Antibody recognition of a charged helical face on ribosomal protein uL29

A helical surface crowded with glutamate, aspartate, lysine and arginine poses an awkward problem. Its charges are well solvated, its long side chains are mobile, and nonpolar footholds are scarce, so a binder must make up for the water it displaces. Such a surface was presented by the large ribosomal subunit protein uL29 from Candidatus Jorgensenbacteria.

Target sequence: MKKKDLHAYREKPIPEIEKEIRESRARLEVLTFDLAGGKVKNIREVRAVKKTIAQLLTLRQARGGGGEQH

Starting antibody Fv: VH: QVQLQQSGAELARPGASVKLSCKASGYFFIFAYMQWLKQRPGQGLEWIGAISLYDDSTKFTQKFKDKATLTADKSSTTAYMQLSSLASEDSAVYYCARSLGYPDYFDYWGQGTTLTVSS VL: QAVVTQESALTTSPGETVTLTCRSSTGAVTASNYANWVQEKPDHLFTGLIGGTSNRVPGVPARFSGSLIGDKAALIITGAQTEDEAIYFCALEYNDLWVFGGGTKLTVL

Here is the predicted structure of the unmutated complex.
């Protein structure tokens, strides 16, 4: 996720950030299943999803959010 | 459900530019592609290009690479296409459509934006 | 540039099986072209049907299926219904670029 888009996420409620993390992880699972059948663009997609998950986890931690709460 | 709401009809003069929008309502999956298409009467659908919402990379046909610019704002879930140096052949209905990359189908379509280029 | 060719028009009857085809100017259509099928109904109502040759979009009726037949991609409507009267576009992907066919007008009488 680009820096400007990530900056806009600073103001999102923690529950929305946690929803985005869950959905990103679900998407990663689908993409990694398909990678064995494999288009080159799927590799780029996997990398982008992993980067976004890391960025959202860092943002949640900076806001004092607990880990995998429900 | 995802819905794609496109901006309203545009009237433009030759040589001008226009910026068309495509707003997703509902949860906009940031892991998608926004596709853009042109339809003129009697010519069917013509693919213009796409923006990856994974990494903001863009692809275009050769015909449109100097005509169209694609951008997206993920926080507002809106994709944009700017068309420059407008001419009469740019008069058409323009569509946005989403695809996920895998499965690789065009699942949700906007209602279209009519562009009329006249002097 | 590649040209994607479809039948301009086909006529069928309710209950019949009809096959729409999608030909590439570059050679045989393969799984690497990720053939897509899209339905257009009156007032510019577009609905995705099939992608990646055979993957049905969720919610699309099971009577719609996609495959490769000979050198072409095919959309098969098993037991056509009157509401299937529409224009059907195919698209083929070449090196991450899409090329659409001219569309097939299906009439159901």
């Amino acid at each position: 996720m680009k820096k400007k888009d990530l900056h806009a996420y600073r103001e999102k409620p923690i529950p929305e950030i946690e929803k985005e993390i869950r959905e990103s992880r679900a998407r990663l699972e689908v993409l990694t299943f398909d990678l064995a059948g494999g288009k080159v663009k799927n590799i780029r997609e996997v990398r982008a999803v992993k980067k976004t998950i890391a960025q959202l986890l860092t943002l949640r931690q900076a806001r004092g959010g607990g880990g995998e709460q429900h | 459900q995802v819905q794609l709401q496109q901006s309203g009809a545009e009237l433009a003069r030759p040589g001008a530019s226009v910026k068309l929008s495509c707003k997703a309502s509902g949860y906009f999956f940031i892991f998608a592609y926004m596709q853009w298409l042109k339809q003129r009467p009697g010519q069917g659908l013509e693919w213009i290009g796409a923006i990856s919402l994974y990494d903001d990379s863009t692809k275009f046909t050769q015909k449109f690479k100097d005509k169209a610019t694609l951008t997206a704002d993920k926080s507002s879930t809106t994709a944009y296409m700017q068309l420059s140096s407008l001419a009469s052949e740019d008069s058409a209905v323009y569509y946005c459509a989403r695809s996920l990359g895998y499965p690789d189908y065009f699942d949700y379509w906007g209602q279209g934006t009519t562009l009329t280029v006249s002097s | 540039q590649a040209v994607v060719t479809q039948e301009s028009a086909l006529t069928t009857s309710p209950g019949e099986t009809v096959t729409l085809t999608c030909r590439s100017s570059t050679g045989a259509v393969t799984a690497s072209n990720y053939a897509n099928w899209v339905q257009e109904k009156p007032d510019h109502l577009f609905t995705g049907l099939i992608g990646g040759t055979s993957n049905r979009v969720p919610g699309v009726p099971a009577r719609f299926s996609g495959s490769l037949i000979g050198d072409k991609a095919a959309l098969i409507i098993t037991g056509a219904q009157t509401e299937d009267e529409a224009i059907y576009f195919c698209a083929l992907e070449y090196n991450d670029l899409w090329v659409f066919g001219g569309g097939t007008k299906l009439t159901v009488l």

All structures were modelled, and each effect came from comparing computed interface scores, not from measurement. Antibody residues are marked HC (heavy chain) or LC (light chain) and numbered sequentially along each chain; unmarked residues belong to the target. A script chose the swaps, and each mutant was made from and compared with the best design so far, the baseline.

The first mutant combined HC Tyr27Lys, Tyr54Ser and Tyr102Glu, and was inferior by the score. In the baseline, HC Tyr27 of CDR-H1 lay against Lys19, Glu20 and Glu23 and hydrogen-bonded to Glu20. HC Tyr54 of CDR-H2 covered Ala48, while HC Tyr102 of CDR-H3 rested on Asp34 and made a backbone hydrogen bond with Arg27. The mutant could not be placed reliably, perhaps because three broad rings had gone at once.

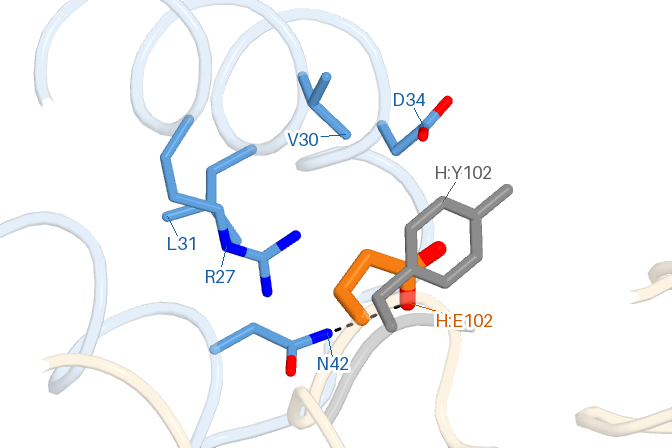
HC Tyr102Glu near Arg27, Val30 and Asp34, with the old side chain gray, the new one orange and target residues blue. The close-ups each come from a single predicted structure, whose polar contacts are dashed; the text counts only contacts that most of the models share.

For HC Phe31Pro, Leu100Ile and Asp104Trp with LC Glu93Asp, the predicted effect was negative, and no dependable pose emerged. HC Phe31 had covered Val49 and Thr52, a rare uncharged patch, while HC Leu100 only grazed Arg27. Both acids had formed salt bridges to Lys39, with LC Glu93 also reaching Lys41. Removing one carboxylate and shortening the other may have compounded the loss of the ring.

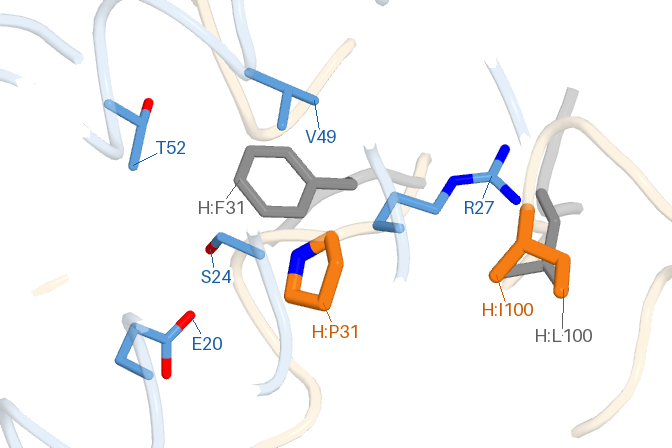
HC Phe31Pro and Leu100Ile beside Arg27, Val49 and Thr52.

HC Tyr27Asp, Phe31Leu and Leu100Ile gave an inferior score and an uncertain placement. Aspartate at HC 27 would have brought negative charge toward Glu20 and Glu23, and leucine offered Val49 less surface than phenylalanine had. Either could have mattered.

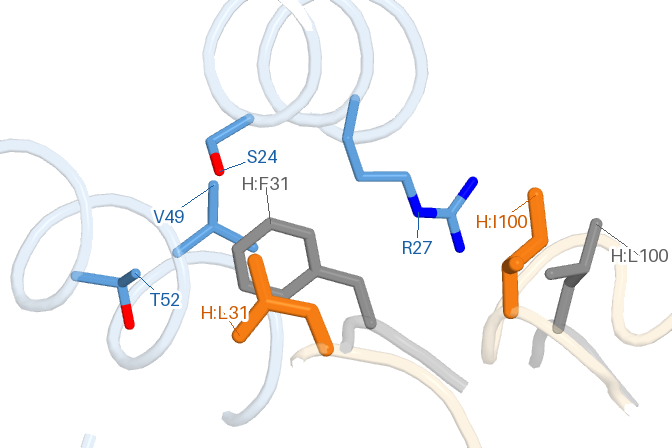
HC Phe31Leu and Leu100Ile with Ser24, Arg27, Val49 and Thr52.

Combining HC Ile30Ser, Phe31Ser and Ser57Trp had a negative predicted effect, leaving the pose unresolved. HC Ile30 had only brushed the target, and HC Ser57 had no steady contact. The likeliest cost was at HC 31, where a small polar serine could hardly cover Val49 and Thr52.

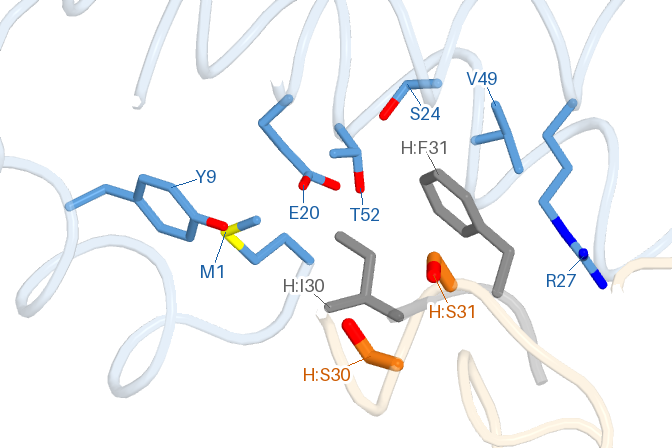
HC Phe31Ser and Ile30Ser near Tyr9, Glu20, Val49 and Thr52.

The mutant carrying HC Phe29Leu, Ile30Trp, Tyr54Trp and Tyr102Gln was superior by the score and became the baseline. HC Leu29 packed against Arg27, where phenylalanine had merely skimmed Glu23, and the larger ring of HC Trp54 reached Glu45 as well as Ala48. HC Gln102 preserved the tyrosine's contacts, whereas HC Trp30 found no steady partner. Elsewhere, HC Phe31 gained Glu45, and framework residue HC Lys74 met Tyr9 and moved its salt bridge from Asp5 to Glu20. Broader packing plausibly helped, though no single swap could be credited.

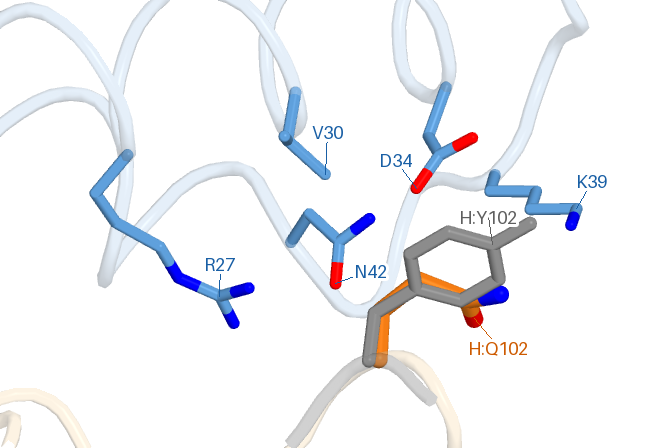
HC Tyr102Gln beside Arg27, Val30 and Asp34.

With HC Phe31Arg, Leu53Trp, Trp54Tyr and Gly101Ser, the predicted effect was strongly negative. No reliable complex was obtained. HC Phe31 and Trp54 had together covered the stretch from Glu45 to Thr52, and the swaps put a charge in place of one ring and shrank the other. Bulk was also added at HC 53 and 101, which had made only glancing contacts.

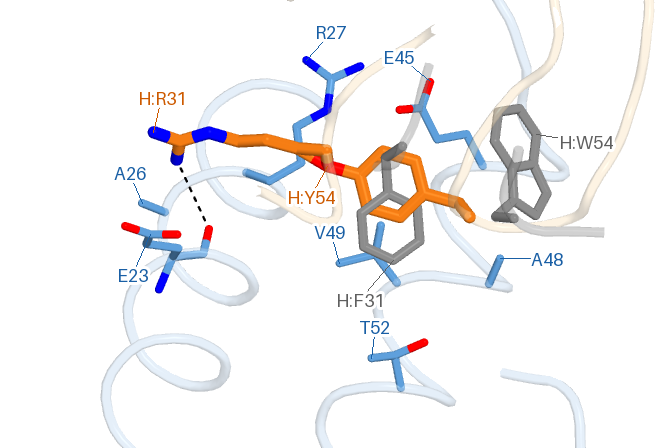
HC Phe31Arg and Trp54Tyr with Glu45, Ala48, Val49 and Thr52.

HC Leu29Phe, Leu53Arg and Pro103His produced a superior score, and all were carried forward. The pose shifted, and the restored HC Phe29 now spanned Glu20, Glu23, Ser24 and Arg27, far more than it had touched originally. HC Arg53 only brushed Tyr9, and HC His103 had no steady contact. HC Trp30 settled onto Met1 and Asp5, and HC Tyr27 reached Glu16, although HC Phe31 left Glu45 and HC Asp56 lost a salt bridge to Lys2. The gain seemed to reflect a better seating of CDR-H1 as a whole.

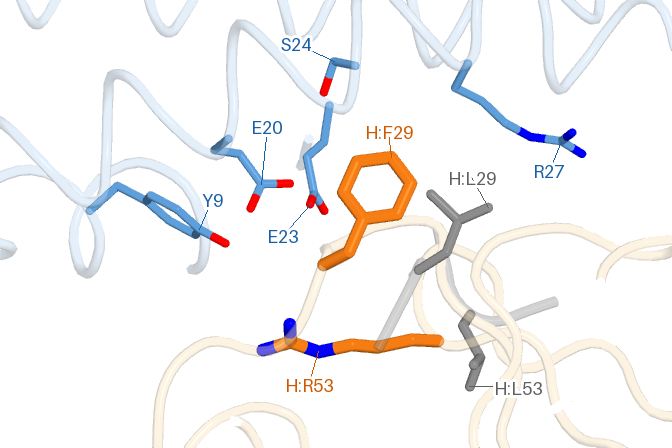
HC Leu29Phe and Leu53Arg near Tyr9, Glu20, Glu23, Ser24 and Arg27.

The set HC Trp30Lys, Phe31Met, Trp54Tyr and Gly101Trp was far inferior by the score and had no trustworthy pose. It removed or reduced the rings covering Met1 and Asp5, Ala48 through Thr52, and Arg44 and Glu45. It also put the largest side chain where glycine had sat close to Arg27, which may have caused crowding.

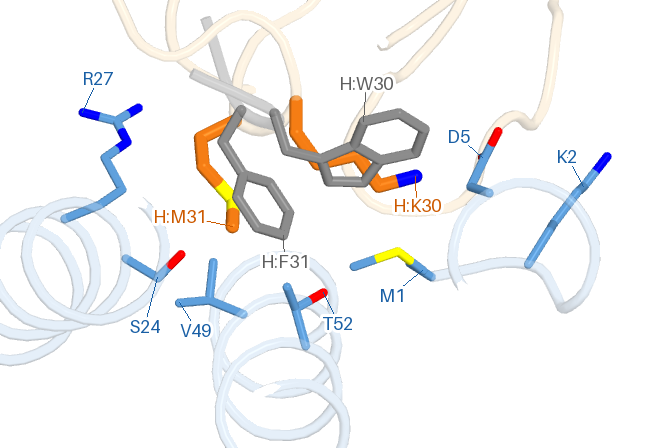
HC Phe31Met and Trp30Lys with Met1, Asp5, Val49 and Thr52.

A strongly negative predicted effect followed HC Phe28Tyr, Phe31Met and Gly101Val, and the placement was uncertain. HC Phe28 had scarcely met Glu20. More probably, flexible methionine was a poor substitute for the flat ring on Ala48, Val49 and Thr52, or branched valine did not fit beside Arg27.

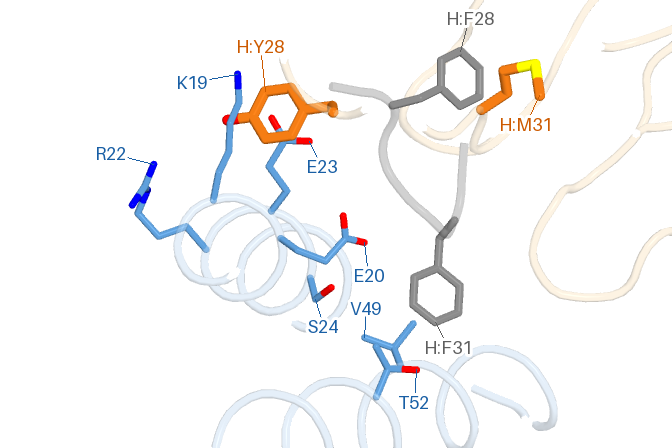
HC Phe31Met and Phe28Tyr, superimposed on the baseline pose, near Glu20, Val49 and Thr52.

HC Phe29Thr, Trp30Tyr and Arg53Tyr made a mutant that was far inferior by the score. HC Tyr30 kept the tryptophan's contacts and added hydrogen bonds to Asp5 and the backbone of Lys2. However, HC Thr29 only grazed Glu20 and Glu23, HC Tyr53 had no steady partner, and HC Tyr27 lost Glu16. The extra hydrogen bonds, which compete with water, apparently could not offset the packing lost at HC 29.

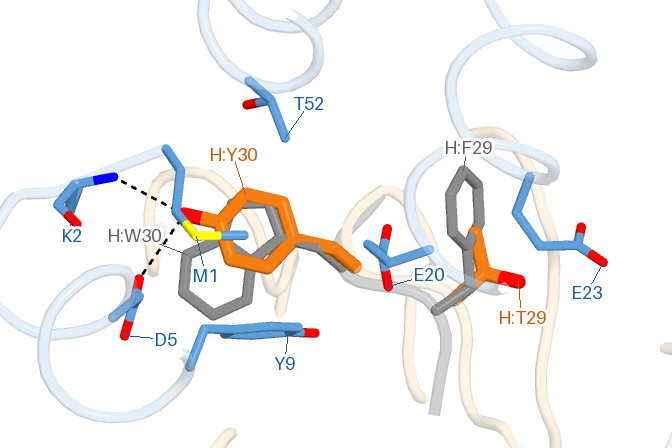
HC Trp30Tyr and Phe29Thr with Met1, Lys2, Asp5, Glu20 and Glu23.

The predicted effect of HC Tyr27Val, Phe29Tyr, Leu100Lys and Gly101Arg was sharply negative, with no convincing pose. Valine could supply neither the tyrosine's reach from Glu16 to Glu23 nor its hydrogen bond, and HC 29 gained a hydroxyl in a well-packed spot. Two new positive charges near Arg27 may also have been repelled.

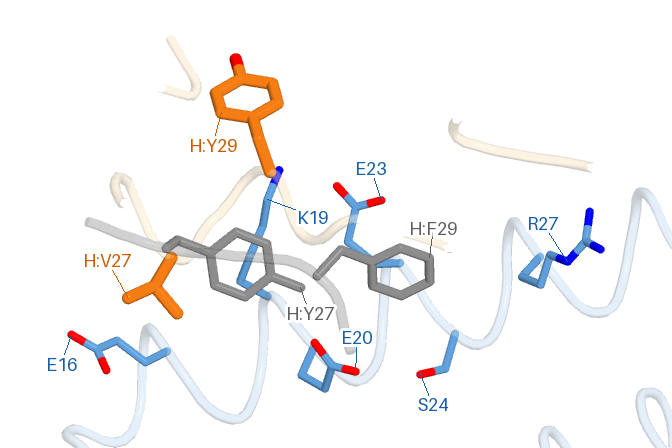
HC Tyr27Val and Phe29Tyr along Glu16, Lys19, Glu20, Glu23 and Arg27.

HC Trp30Arg with LC Ser32Asn and Asp96Thr scored as far inferior. HC Arg30 kept the contact with Met1 and the backbone hydrogen bond with Glu20, and exchanged packing on Asp5 for a salt bridge. LC 32 had no steady contact in either form, and LC 96 lost a faint one with Lys41. An exposed ion pair may be worth less than an indole's coverage, but these modest changes did not explain so large a fall.

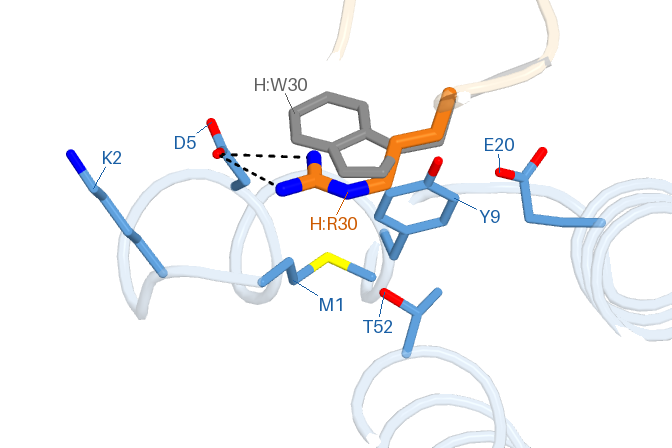
HC Trp30Arg beside Met1, Asp5 and Glu20.

For HC Leu100Gly and Gly101Ala with LC Trp98Gly, the predicted effect was strongly positive, and this mutant became the baseline. HC Ala101 packed against Arg27 and made a backbone hydrogen bond with it, where glycine had barely reached. HC Gly100 still just brushed Arg27, and LC 98 had no steady contact before or after. Further along the loop, HC Gln102 and His103 gained Val30, and the histidine hydrogen-bonded to Asp34. Removing two bulky side chains may have let CDR-H3 settle against the helix, though the swaps were not tested separately.

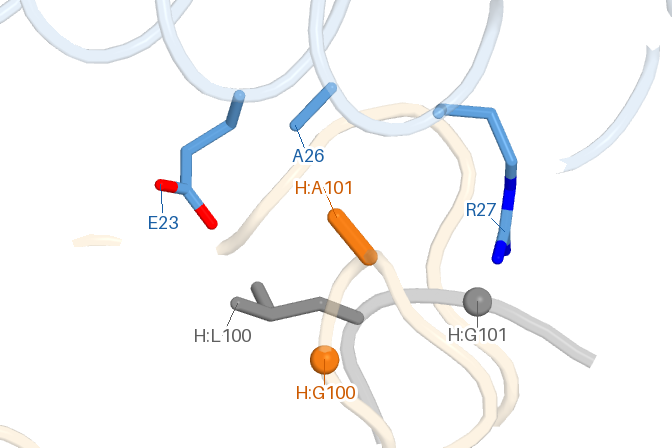
HC Gly101Ala and Leu100Gly, with the two designs superimposed, near Glu23, Ala26 and Arg27.

The combination HC Tyr33His, Asp55His and Gln102Phe was markedly inferior by the score and could not be positioned with confidence. HC Tyr33 had lightly touched Arg27 and Glu45. Histidine at HC 55 removed the charge that paired with Arg44, and a rigid phenyl ring may not have fitted where HC Gln102 lay on Ala26 and Val30.

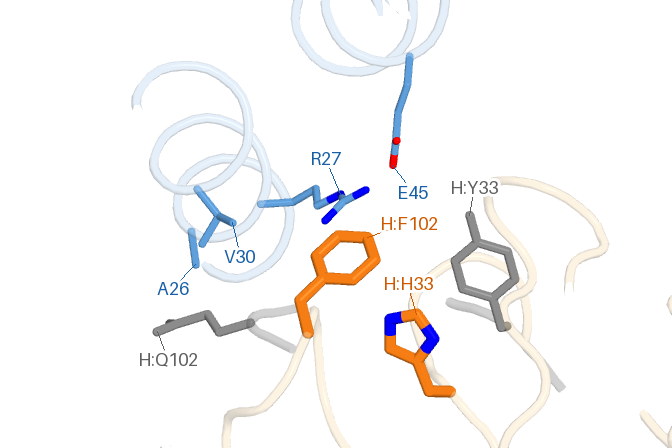
HC Gln102Phe and Tyr33His with Ala26, Arg27, Val30 and Glu45.

HC Trp30Ile, Ala101Gly and Tyr105Lys had a large negative predicted effect. HC Ile30 packed on Met1 and Glu20 but no longer on Asp5, and HC 105 remained without a steady partner. HC Gly101 lost both the packing and the hydrogen bond with Arg27. The HC Asp55 salt bridge to Arg44 and the HC His103 bond to Asp34 also vanished, suggesting that small local changes had loosened the wider interface.

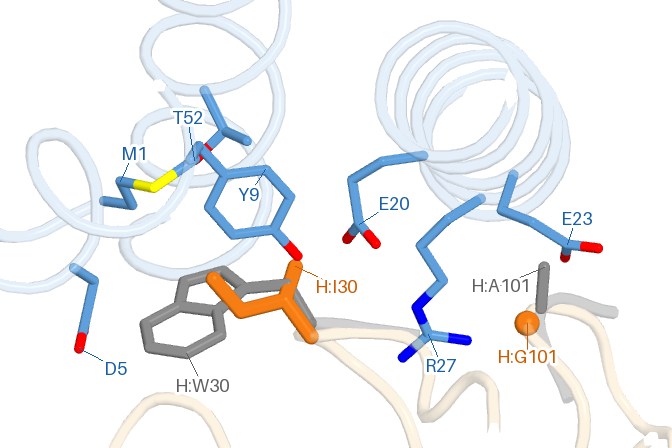
HC Trp30Ile and Ala101Gly near Met1, Asp5, Glu20 and Arg27.

With HC Phe29Trp, Phe31Tyr, Trp54Gln and Gln102Leu, the score was far inferior and the pose indeterminate. Both phenylalanines had been well seated, one on Glu23, Ser24 and Arg27 and the other on Ala48, Val49 and Thr52, so larger or more polar rings may not have fitted. The mutant also gave up the indole over Arg44, Glu45 and Ala48 and the amide beside Ala26 and Val30.

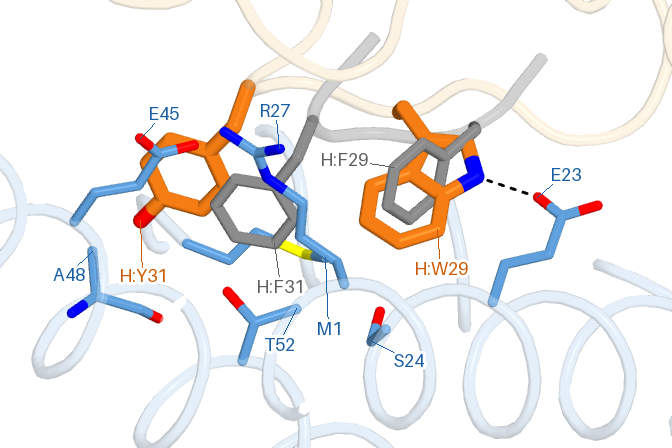
HC Phe31Tyr and Phe29Trp with Glu23, Ser24, Arg27, Ala48 and Thr52.

HC Phe31Leu, Tyr33Val, Asp55Asn and Ala101Tyr gave a strongly negative predicted effect, without a credible pose. The swaps removed two CDR-H1 rings, neutralized the partner of Arg44 and put a large ring where a methyl group had met Arg27. Their separate costs could not be resolved.

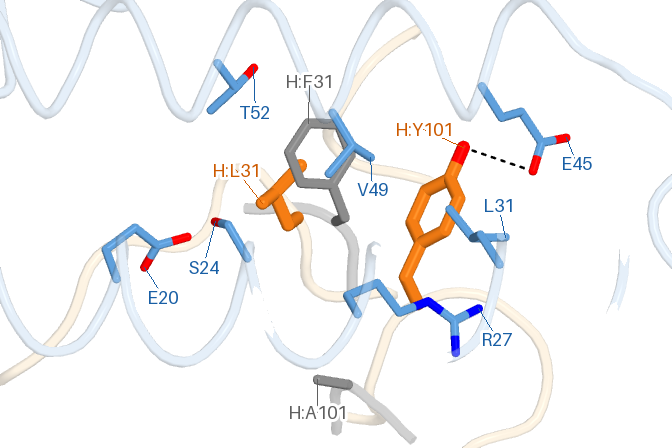
HC Phe31Leu and Ala101Tyr near Arg27, Glu45, Val49 and Thr52.

The best design was therefore the mutant that introduced HC Ala101. It was far superior to the start by the score, with a confidently predicted interface. In all it carried HC Ile30Trp, Leu53Arg, Tyr54Trp, Leu100Gly, Gly101Ala, Tyr102Gln and Pro103His, and LC Trp98Gly.

Final sequence: VH: QVQLQQSGAELARPGASVKLSCKASGYFFWFAYMQWLKQRPGQGLEWIGAISRWDDSTKFTQKFKDKATLTADKSSTTAYMQLSSLASEDSAVYYCARSGAQHDYFDYWGQGTTLTVSS VL: QAVVTQESALTTSPGETVTLTCRSSTGAVTASNYANWVQEKPDHLFTGLIGGTSNRVPGVPARFSGSLIGDKAALIITGAQTEDEAIYFCALEYNDLGVFGGGTKLTVL

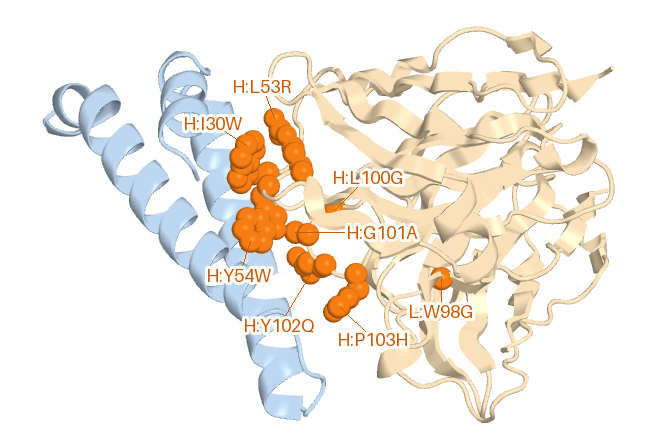
The final complex, with the target pale blue, the antibody pale orange and side chains that differ from the start as orange spheres.

Despite the target's many charges, the predictions favored aromatic packing, probably because rings can cover both small nonpolar patches and the hydrocarbon stems of charged residues. HC Tyr27 and Phe29 lined the helix from Glu16 to Arg27, HC Trp30 covered Met1 and Asp5, and HC Phe31 and Trp54 covered the face from Arg44 to Thr52. Near Arg27 they favored a compact CDR-H3, with glycine at HC 100 and alanine at HC 101, followed by glutamine and histidine along Ala26, Val30 and Asp34. Polar contacts completed the interface: HC Asp55 paired with Arg44, LC Asp96 with Lys41, LC Tyr34 hydrogen-bonded to Asp34, and LC Ser32 made a backbone hydrogen bond with Lys39.

Because swaps always came in groups, the cautions are inferences. The predictions argued against replacing HC Tyr27 or Phe31, placing anything larger than alanine at HC 101, removing the charge at HC 55, or giving up broad ring contacts in mutants that gained only a hydrogen bond or salt bridge in return.